User: This site on an acyl-CoA thioester hydrolase from Bacillales mixes acidic and basic side chains with nonpolar ones, mostly on strands and loops. How does a nanobody suit both kinds of surface at once?

The target: MSGVTYELSVQWGDTDAAGIVYYPNYYKWMDQATHNFFKSIEFATSRLMKEEQIGLPLLETRCNFFQPLVFEDPFIISTTVIEIRDKVFQLSHRFYKESELVAEGSEVRAWTSFEGNKPKAVSIPGVVREKMVIA

The starting nanobody: QVQLVESGGGSVQAGGSLRLSCAASGVIDSIDDMGWFRQAPGKQREFVAAIDIEKGITYYADSVKGRFTITRDNAKNTMYLQMDSLKPEDTAVYYCNALSFDDAFTIERYWGQGTQVTVSS

This is the structural model for those sequences.
């Protein structure tokens, strides 16, 4: 198992009438896993915004579903960097229940400055990039 | 509009080398960076390498670090991927890719047609 892990369990409200996780919750959880990833490398997204006026807007996201999750299932999300360019990066989020891959998704985001009147994609700082690659 | 044309693919024995080229034409002044992706049969397209146009800084996937080198000839608007120490798992269609930002929330991705690389054991 590689990458940064994020542990969760399925809550009653995460499920639908069929008793399995309602699919938009996977996207909510991927977003949470992204925040956990950046927190774990000491660049918490809240600090990036507060201290640097940097946000990480989502440009693309997708998810494939292999097996359902149900109420009270413990699961983990393993997050790795699978693409890193000057201003854009892509994270992979793999969902595991008892070591079985149950879903796999990705997010493409830009390193974006909100300092001016308009948001602008800017270069990922070298110190951040180094931490992202090692994690 | 940006057009990307790959060349240089082919067949090689494991341990061998190939050099891919990607020529860019059209409205190329708007391109922020260029890169390579690859797709093996039955697998998702995966990132291989990228180069920033302005600064020339390069980025590599872990699976190719130390074996592949991306470079760019600004005068010819051509990007190259030198692939050394090739392995059977490098077998894939390699796609040239370029990124251009319309604004901070909109990117344009341009793709080439792809070039086949086959590495036999």
């Amino acid at each position: 198992m590689s990458g940064v892990t994020y542990e969760l369990s399925v809550q009653w409200g995460d499920t639908d009438a069929a008793g399995i996780v309602y699919y938009p919750n996977y996207y909510k959880w991927m977003d949470q896993a992204t925040h956990n990833f950046f927190k774990s490398i000491e660049f918490a997204t809240s600090r990036l915004m507060k201290e640097e006026q940097i946000g990480l807007p989502l440009l693309e996201t997708r998810c494939n579903f292999f097996q359902p999750l149900v109420f009270e299932d413990p699961f983990i999300i393993s997050t790795t960097v699978i693409e890193i360019r000057d201003k854009v990066f892509q994270l992979s989020h793999r969902f595991y229940k008892e070591s079985e891959l149950v879903a796999e998704g990705s997010e493409v985001r830009a390193w974006t400055s909100f300092e001016g009147n308009k948001p602008k994609a800017v270069s990922i700082p070298g110190v951040v990039r180094e931490k992202m690659v090692i994690a | 509009q940006v057009q990307l044309v790959e060349s240089g693919g082919g067949s090689v024995q494991a341990g061998g080398s190939l050099r891919l080229s990607c020529a860019a034409s059209g409205v190329i002044d708007s391109i922020d960076d260029m890169g390579w992706f690859r797709q093996a049969p039955g697998k998702q397209r995966e990132f291989v390498a990228a180069i920033d146009i302005e600064k020339g800084i390069t980025y590599y996937a872990d699976s190719v670090k130390g074996r592949f080198t991306i470079t760019r000839d600004n005068a010819k608007n051509t990007m190259y991927l030198q692939m050394d120490s090739l392995k059977p798992e490098d077998t894939a269609v390699y796609y040239c890719n370029a990124l251009s930002f319309d604004d901070a929330f909109t990117i344009e991705r341009y793709w080439g047609q792809g070039t086949q690389v086959t590495v036999s054991s």

Expert: It has to cover nonpolar surface while giving any charge it buries a partner in place of water. The structures and binding changes discussed here all come from computation, not laboratory measurement. Numbering runs sequentially along each chain, without an antibody scheme, and residues belong to the binder unless I call them the target's.

User: Is Asn97Gln predicted to bring about stronger binding than that of the starting design?

Expert: Yes, stronger binding is predicted, and this variant becomes the current lead. Asn97, in CDR3, hydrogen-bonds to target Arg85, and glutamine keeps that bond with an amide that reaches one carbon farther. Meanwhile Arg109 loses both its salt bridge to target Glu83 and its closeness to the like-charged target Arg85. Less repulsion between the arginines may contribute to the gain.

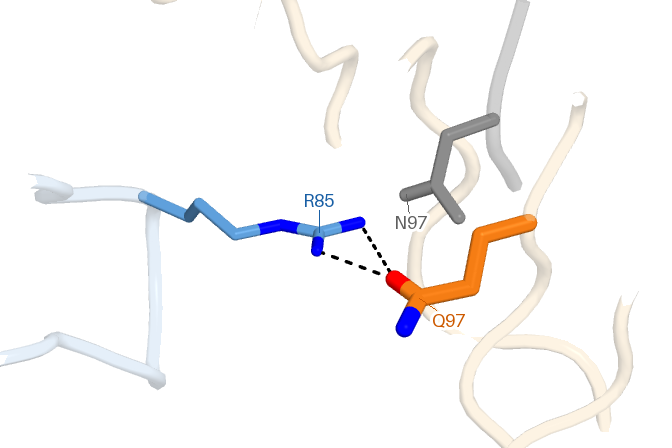
Asn97Gln beside target Arg85, with the old side chain gray, the new one orange and the target residue blue. Each close-up shows one of several predicted models, with close polar atoms joined by dashes; the text counts only contacts that most of the models share.

User: Is the Tyr59Val + Arg109Lys variant expected to bind more tightly than the current lead?

Expert: No, its predicted binding is far weaker, so neither replacement is kept. Tyr59, in CDR2, lies against target Arg85, Asp86 and Arg129 and hydrogen-bonds to that aspartate. Valine, short and without a hydroxyl, only grazes this patch. In CDR3, Lys109 preserves the arginine's salt bridge to target Glu60. The lost tyrosine contacts look like the likelier cause, but the trial doesn't separate the two changes.

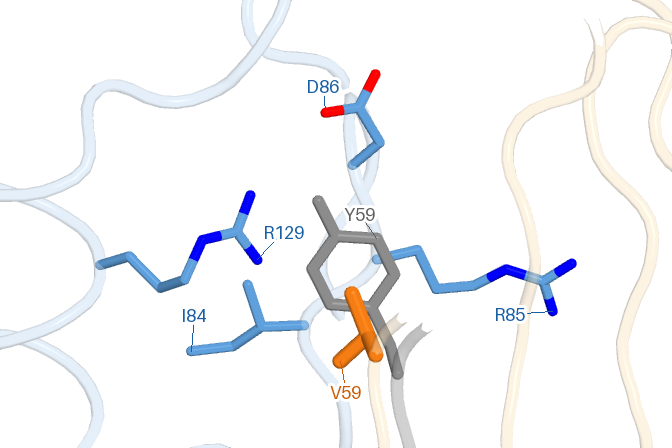
Tyr59Val with target Ile84, Arg85, Asp86 and Arg129.

User: Is Gly35His + Tyr59Arg bad news for predicted binding?

Expert: Yes, predicted binding suffers badly, and the lead stands. Gly35, in CDR1, only skims target Arg85, and histidine adds bulk there. Arginine at 59 trades a ring for a positive charge near target Arg85 and Arg129. The variant can't be placed reliably on the target, so its contacts and each replacement's share of the loss are unknown.

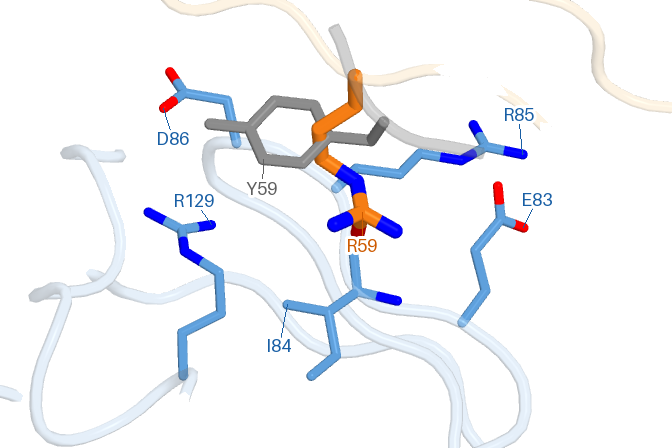
Tyr59Arg with target Glu83, Ile84, Arg85, Asp86 and Arg129.

User: Predict the direction in which Asp32Thr shifts affinity.

Expert: Downward. Predicted affinity drops steeply, so Asp32 stays. This CDR1 aspartate forms a salt bridge with target Lys87, and neutral threonine cannot supply that charge. No dependable arrangement of the complex emerges, but the missing ion pair is a reasonable explanation.

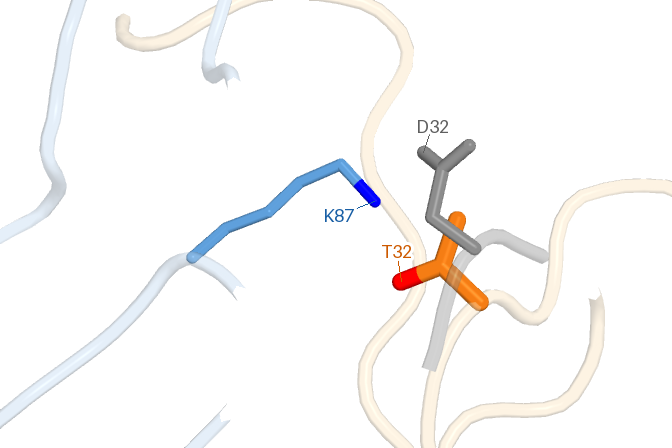
Asp32Thr with target Lys87.

User: Is Leu99Lys a predicted upgrade over the current lead?

Expert: No, it is a large downgrade in modelled binding and is dropped. Leu99, in CDR3, rests against target Arg85 and Val88. Lysine would bring a positive charge next to an arginine and a nonpolar side chain, which probably suits neither. That is an inference from the leucine's surroundings, since the variant's position is uncertain.

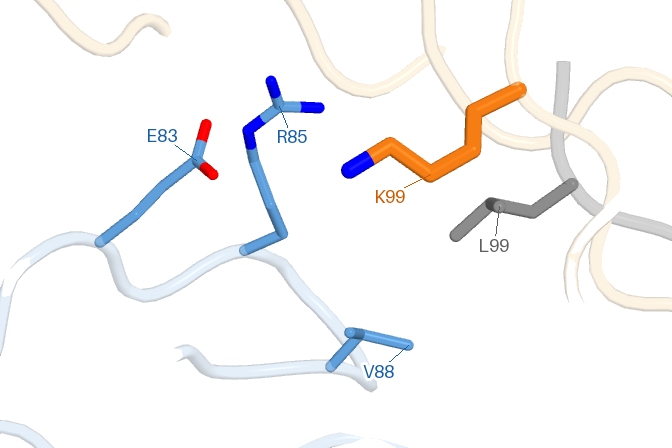
Leu99Lys with target Glu83, Arg85 and Val88.

User: Does Asp32Asn + Asp103Asn bring about stronger computed binding than the lead's?

Expert: No, computed binding weakens greatly, and both aspartates stay. Each replacement turns a carboxylate into a neutral amide of similar size, and no trustworthy binding geometry results. Asp32 pairs with target Lys87, whereas Asp103, in CDR3, only brushes target Lys118 and Pro119. Given the threonine result, I suspect position 32, though this pair cannot establish that.

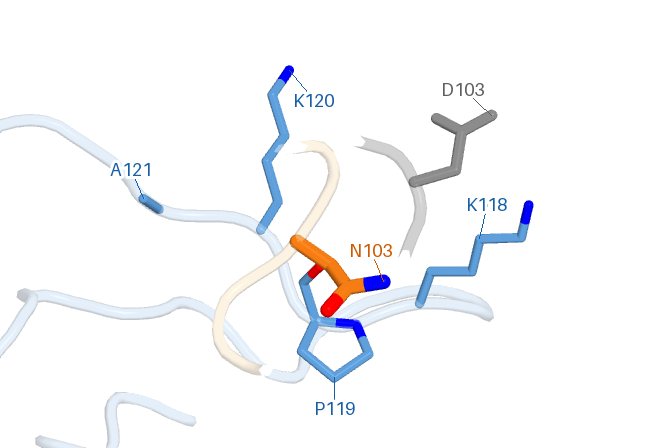
Asp103Asn, with the variant laid onto the earlier design's pose, near target Lys118, Pro119, Lys120 and Ala121.

User: Is the Asp103Ser variant modelled to bind more tightly than the lead?

Expert: No, modelled binding is essentially unchanged, and the lead keeps Asp103. Serine makes only glancing contact with target Pro119, much as the aspartate does with target Lys118 and Pro119. The charge here seems dispensable, which points further toward position 32 in the previous trial.

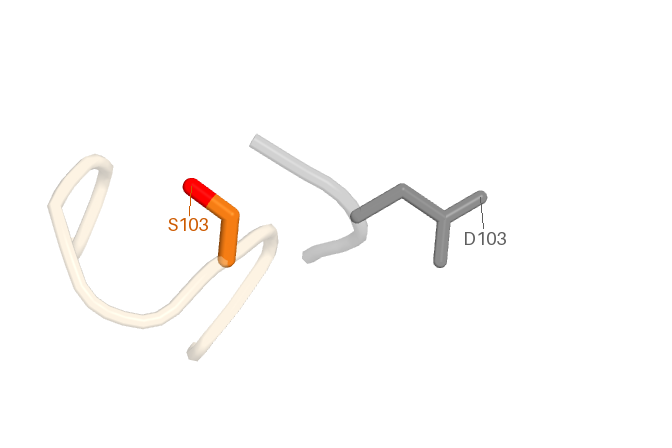
Asp103Ser, with the old binder laid onto the new pose and no target residue close enough to be drawn.

User: Is Ile107Leu bad news in the predictions?

Expert: Yes, predicted binding suffers heavily, so Ile107 stays. Both isomers sit against target Leu59 from CDR3. Elsewhere, Phe105 loses contact with target Phe114 and Lys55 loses its hydrogen bond to target Ser123, while Asp33 gains packing against target Arg85 and Asp86 and a hydrogen bond to the latter's backbone. Moving the side chain's branch may disturb the loop, but these mixed changes don't explain so large a loss.

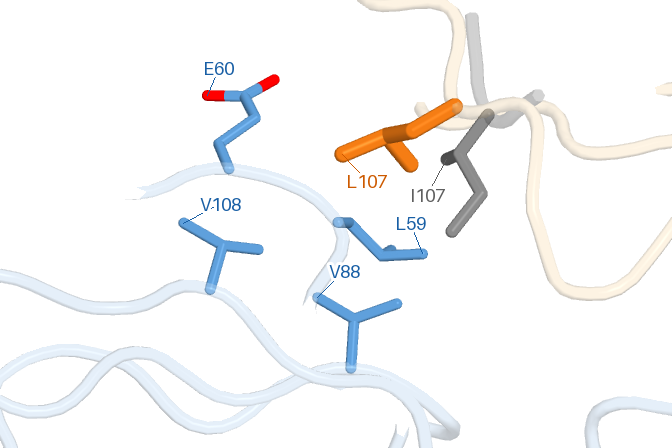
Ile107Leu, with the old binder laid onto the new pose, beside target Leu59, Glu60, Val88 and Val108.

User: Which way is Phe101Leu + Ile107Val expected to shift affinity?

Expert: Downward. Affinity is expected to drop, and the lead is unchanged. Phe101, in CDR3, covers target Lys87, Val88 and Ala121, and Ile107 meets target Leu59. Both smaller replacements touch the target only lightly. The binder shifts, gaining some contacts through Asp33 and Phe105 but losing others, including Tyr59's hydrogen bond to target Asp86. Looser nonpolar packing is a plausible cause, with neither replacement singled out.

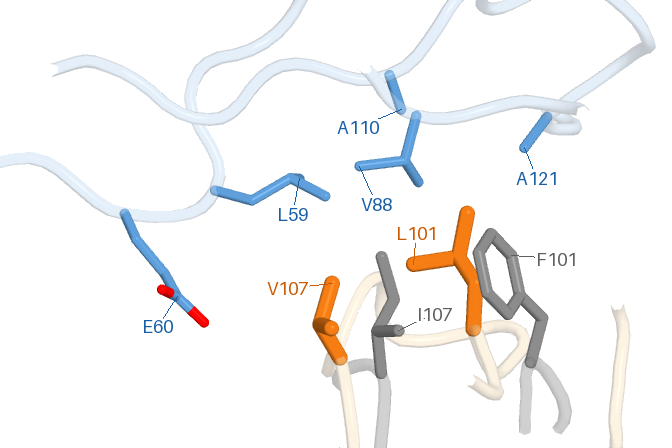
Phe101Leu + Ile107Val, with the old binder laid onto the new pose, near target Leu59, Glu60, Val88, Ala110 and Ala121.

User: Is Phe101Ile + Phe105Leu a predicted upgrade over the lead?

Expert: Yes, it is an upgrade in predicted binding, and both replacements join Gln97 in the current lead. Ile101 keeps the ring's contacts with target Lys87, Val88 and Ala121. Further along CDR3, Leu105 still meets target Pro57 but exchanges target Phe114 and Pro119 for target Leu59, Thr112 and Ala121. Asp33 gains a hydrogen bond to the backbone of target Asp86, while Tyr59 loses its bond to that residue. These aliphatic shapes may fit the nonpolar patch better, though the credit belongs to the pair.

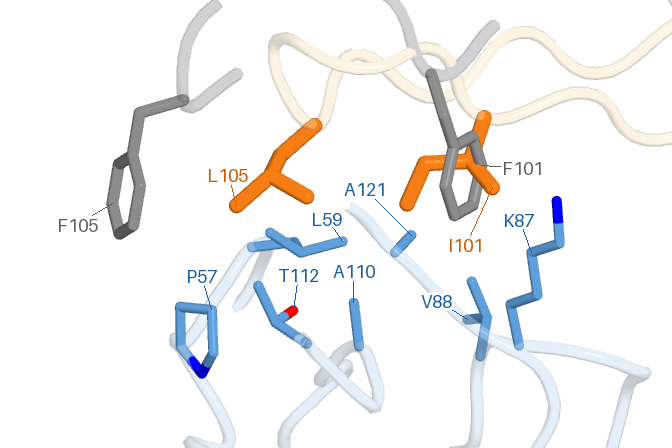
Phe101Ile + Phe105Leu with target Pro57, Leu59, Lys87, Val88, Ala110, Thr112 and Ala121.

User: Does Leu105Gln bring about stronger modelled binding than that of this lead?

Expert: No, modelled binding weakens sharply, so Leu105 stays. The leucine lies among target Pro57, Leu59, Thr112 and Ala121, while the glutamine variant has no reliable placement. An amide is costly to pull out of water, and this largely nonpolar patch probably offers too little hydrogen bonding in return.

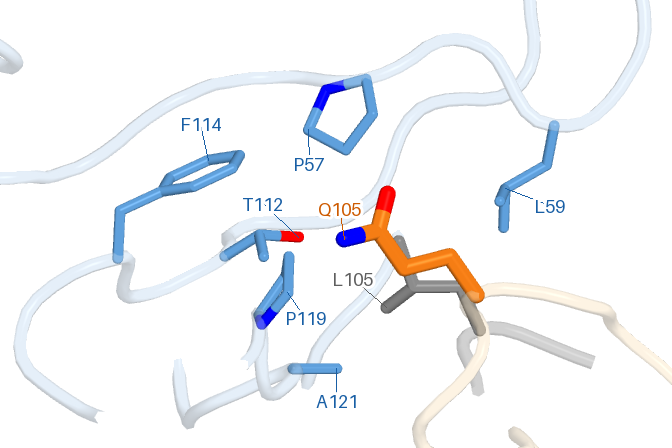
Leu105Gln with target Pro57, Leu59, Thr112, Phe114, Pro119 and Ala121.

User: Is the Asp32Tyr variant predicted to bind more tightly than the lead?

Expert: No, predicted binding is much weaker, and the replacement is discarded. Tyrosine lies against target Lys87, Val88 and Ala121 but gives up the salt bridge. The binder shifts so that Asp52 and Glu54 pair with target Lys87 instead, while Asp33 and Leu99 lose their packing against target Arg85 and Asp33 loses its bond to the target backbone. New contacts apparently don't make up for losing the carboxylate at 32.

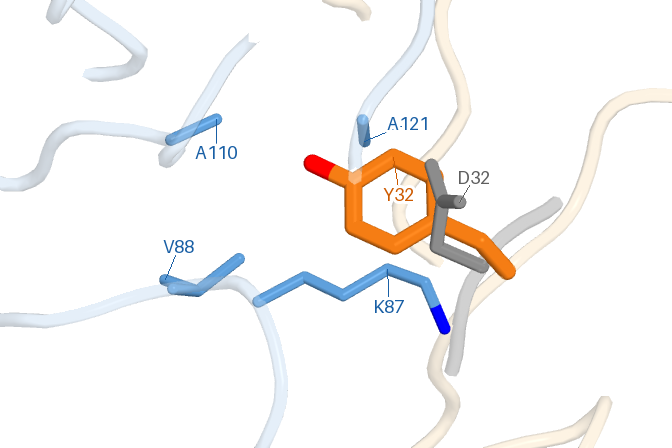
Asp32Tyr, with the old binder laid onto the new pose, beside target Lys87, Val88, Ala110 and Ala121.

User: Is Ala50Gly + Arg109Asp bad news for computed binding?

Expert: Yes, computed binding suffers severely, and the lead stands. Glycine removes the CDR2 methyl group that touches target Arg85. Aspartate at 109 reverses the charge that pairs with target Glu60, inviting repulsion. Either could matter, and the modelled complex is too uncertain to show which.

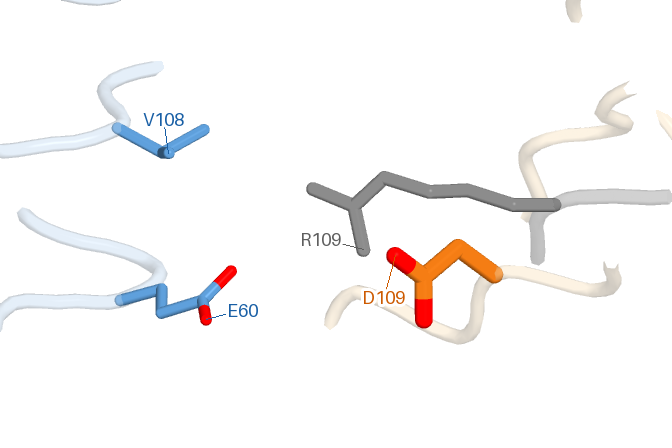
Arg109Asp with target Glu60 and Val108.

User: Predict the direction in which Asp52Phe + Ile57Asp shifts affinity.

Expert: Upward. Predicted affinity rises, and both CDR2 replacements enter the current lead. Asp52 sits close to the like-charged target Asp86, whereas phenylalanine spreads a neutral ring over target Arg85, Asp86 and Arg129. Ile57 hardly reaches target Arg129, but Asp57 settles against it in a salt bridge. Tyr59 trades that arginine for target Glu83 and Val133, and Ala50 loses its packing against target Arg85. In effect, the pair moves a negative charge from beside an acid to beside a base, which plausibly helps along with the ring's packing.

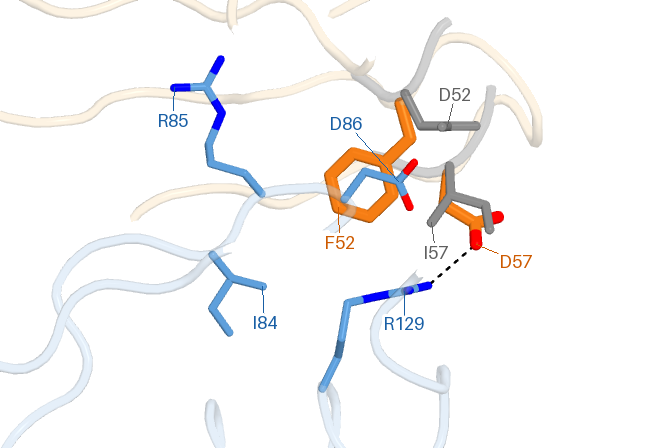
Asp52Phe + Ile57Asp with target Ile84, Arg85, Asp86 and Arg129.

User: Is Gly35Phe + Tyr59Arg a predicted upgrade over this lead?

Expert: No, it is a sideways move in predicted binding and isn't carried forward. Phe35 presses against target Arg85, which glycine scarcely reaches. Arg59 gives up the tyrosine's contacts with target Glu83, Ile84 and Val133 and approaches the like-charged target Arg129. Glu54 gains a salt bridge to target Lys87, while framework Phe37 and Phe47 lose contact with target Glu83. Gains and losses may cancel. Tyr59Arg fares much worse alongside Gly35His in an earlier lead, so its company seems to matter.

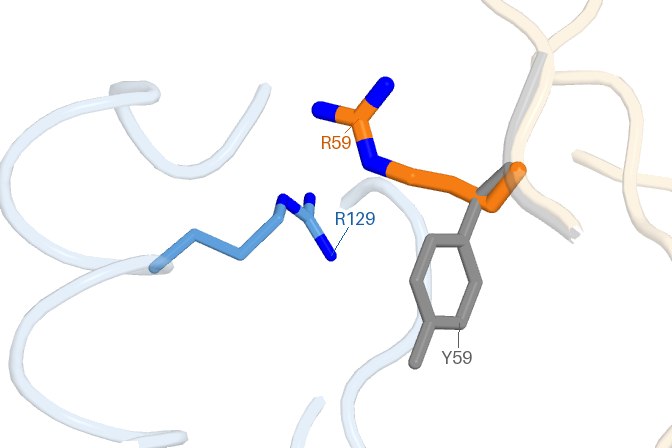
Tyr59Arg, with the old binder laid onto the new pose, near target Arg129.

User: Is Asp57Tyr + Arg109Leu expected to bring about stronger binding than the lead's?

Expert: No, binding is expected to weaken greatly, and neither is kept. Tyr57 still leans on target Arg129 but cannot form the salt bridge. Leu109 loses the bridge to target Glu60 and finds no consistent contact in its place. Losing these ion pairs is the likely cause, though their separate costs are unknown.

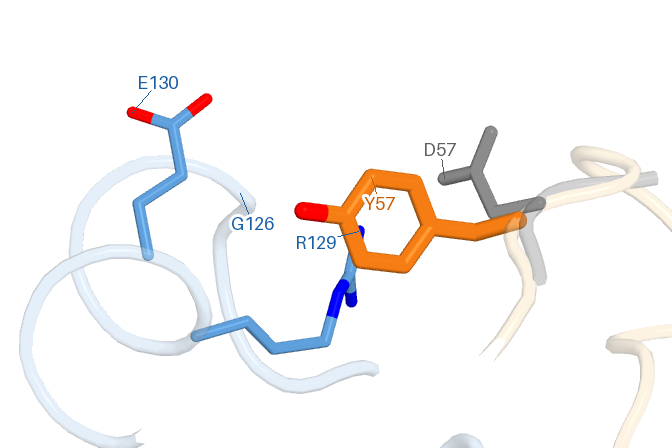
Asp57Tyr with target Gly126, Arg129 and Glu130.

User: Which design comes out best overall?

Expert: The one carrying Asp52Phe + Ile57Asp + Asn97Gln + Phe101Ile + Phe105Leu. Its predicted binding is far better than the starting design's, and its interface is modelled with confidence.

Its sequence: QVQLVESGGGSVQAGGSLRLSCAASGVIDSIDDMGWFRQAPGKQREFVAAIFIEKGDTYYADSVKGRFTITRDNAKNTMYLQMDSLKPEDTAVYYCQALSIDDALTIERYWGQGTQVTVSS

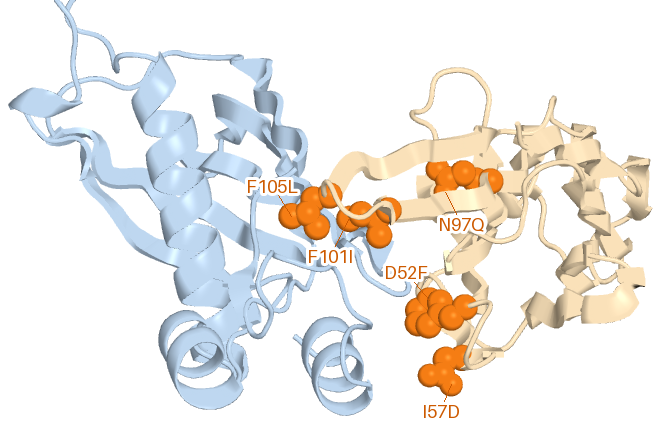
The whole final complex, with the target pale blue, the binder pale orange and side chains that differ from the start as orange spheres.

User: What does this target want from a binder?

Expert: The predictions favor matched charges: Asp32 for target Lys87, Asp33 for target Arg85, Asp57 for target Arg129 and Arg109 for target Glu60. The evidence is most direct for Asp32, while Asp33 is never varied. Around target Arg85, they favor glutamine's amide at 97, nonpolar Leu99, and an aromatic ring at 52 together with Asp57. Phe37, Phe47 and Tyr59 add packing around target Glu83.

On the patch formed by target Pro57, Leu59, Val88 and Ala121, they favor the branched aliphatic set of Ile101, Leu105 and Ile107. Shape counts there, since even leucine for isoleucine at 107 fares poorly, whereas the peripheral position 103 accepts serine. The predictions argue against removing the acid at 32, putting a positive charge at 99 or an amide at 105, shrinking 101 and 107 together, and giving up the salt bridges at 57 and 109 together.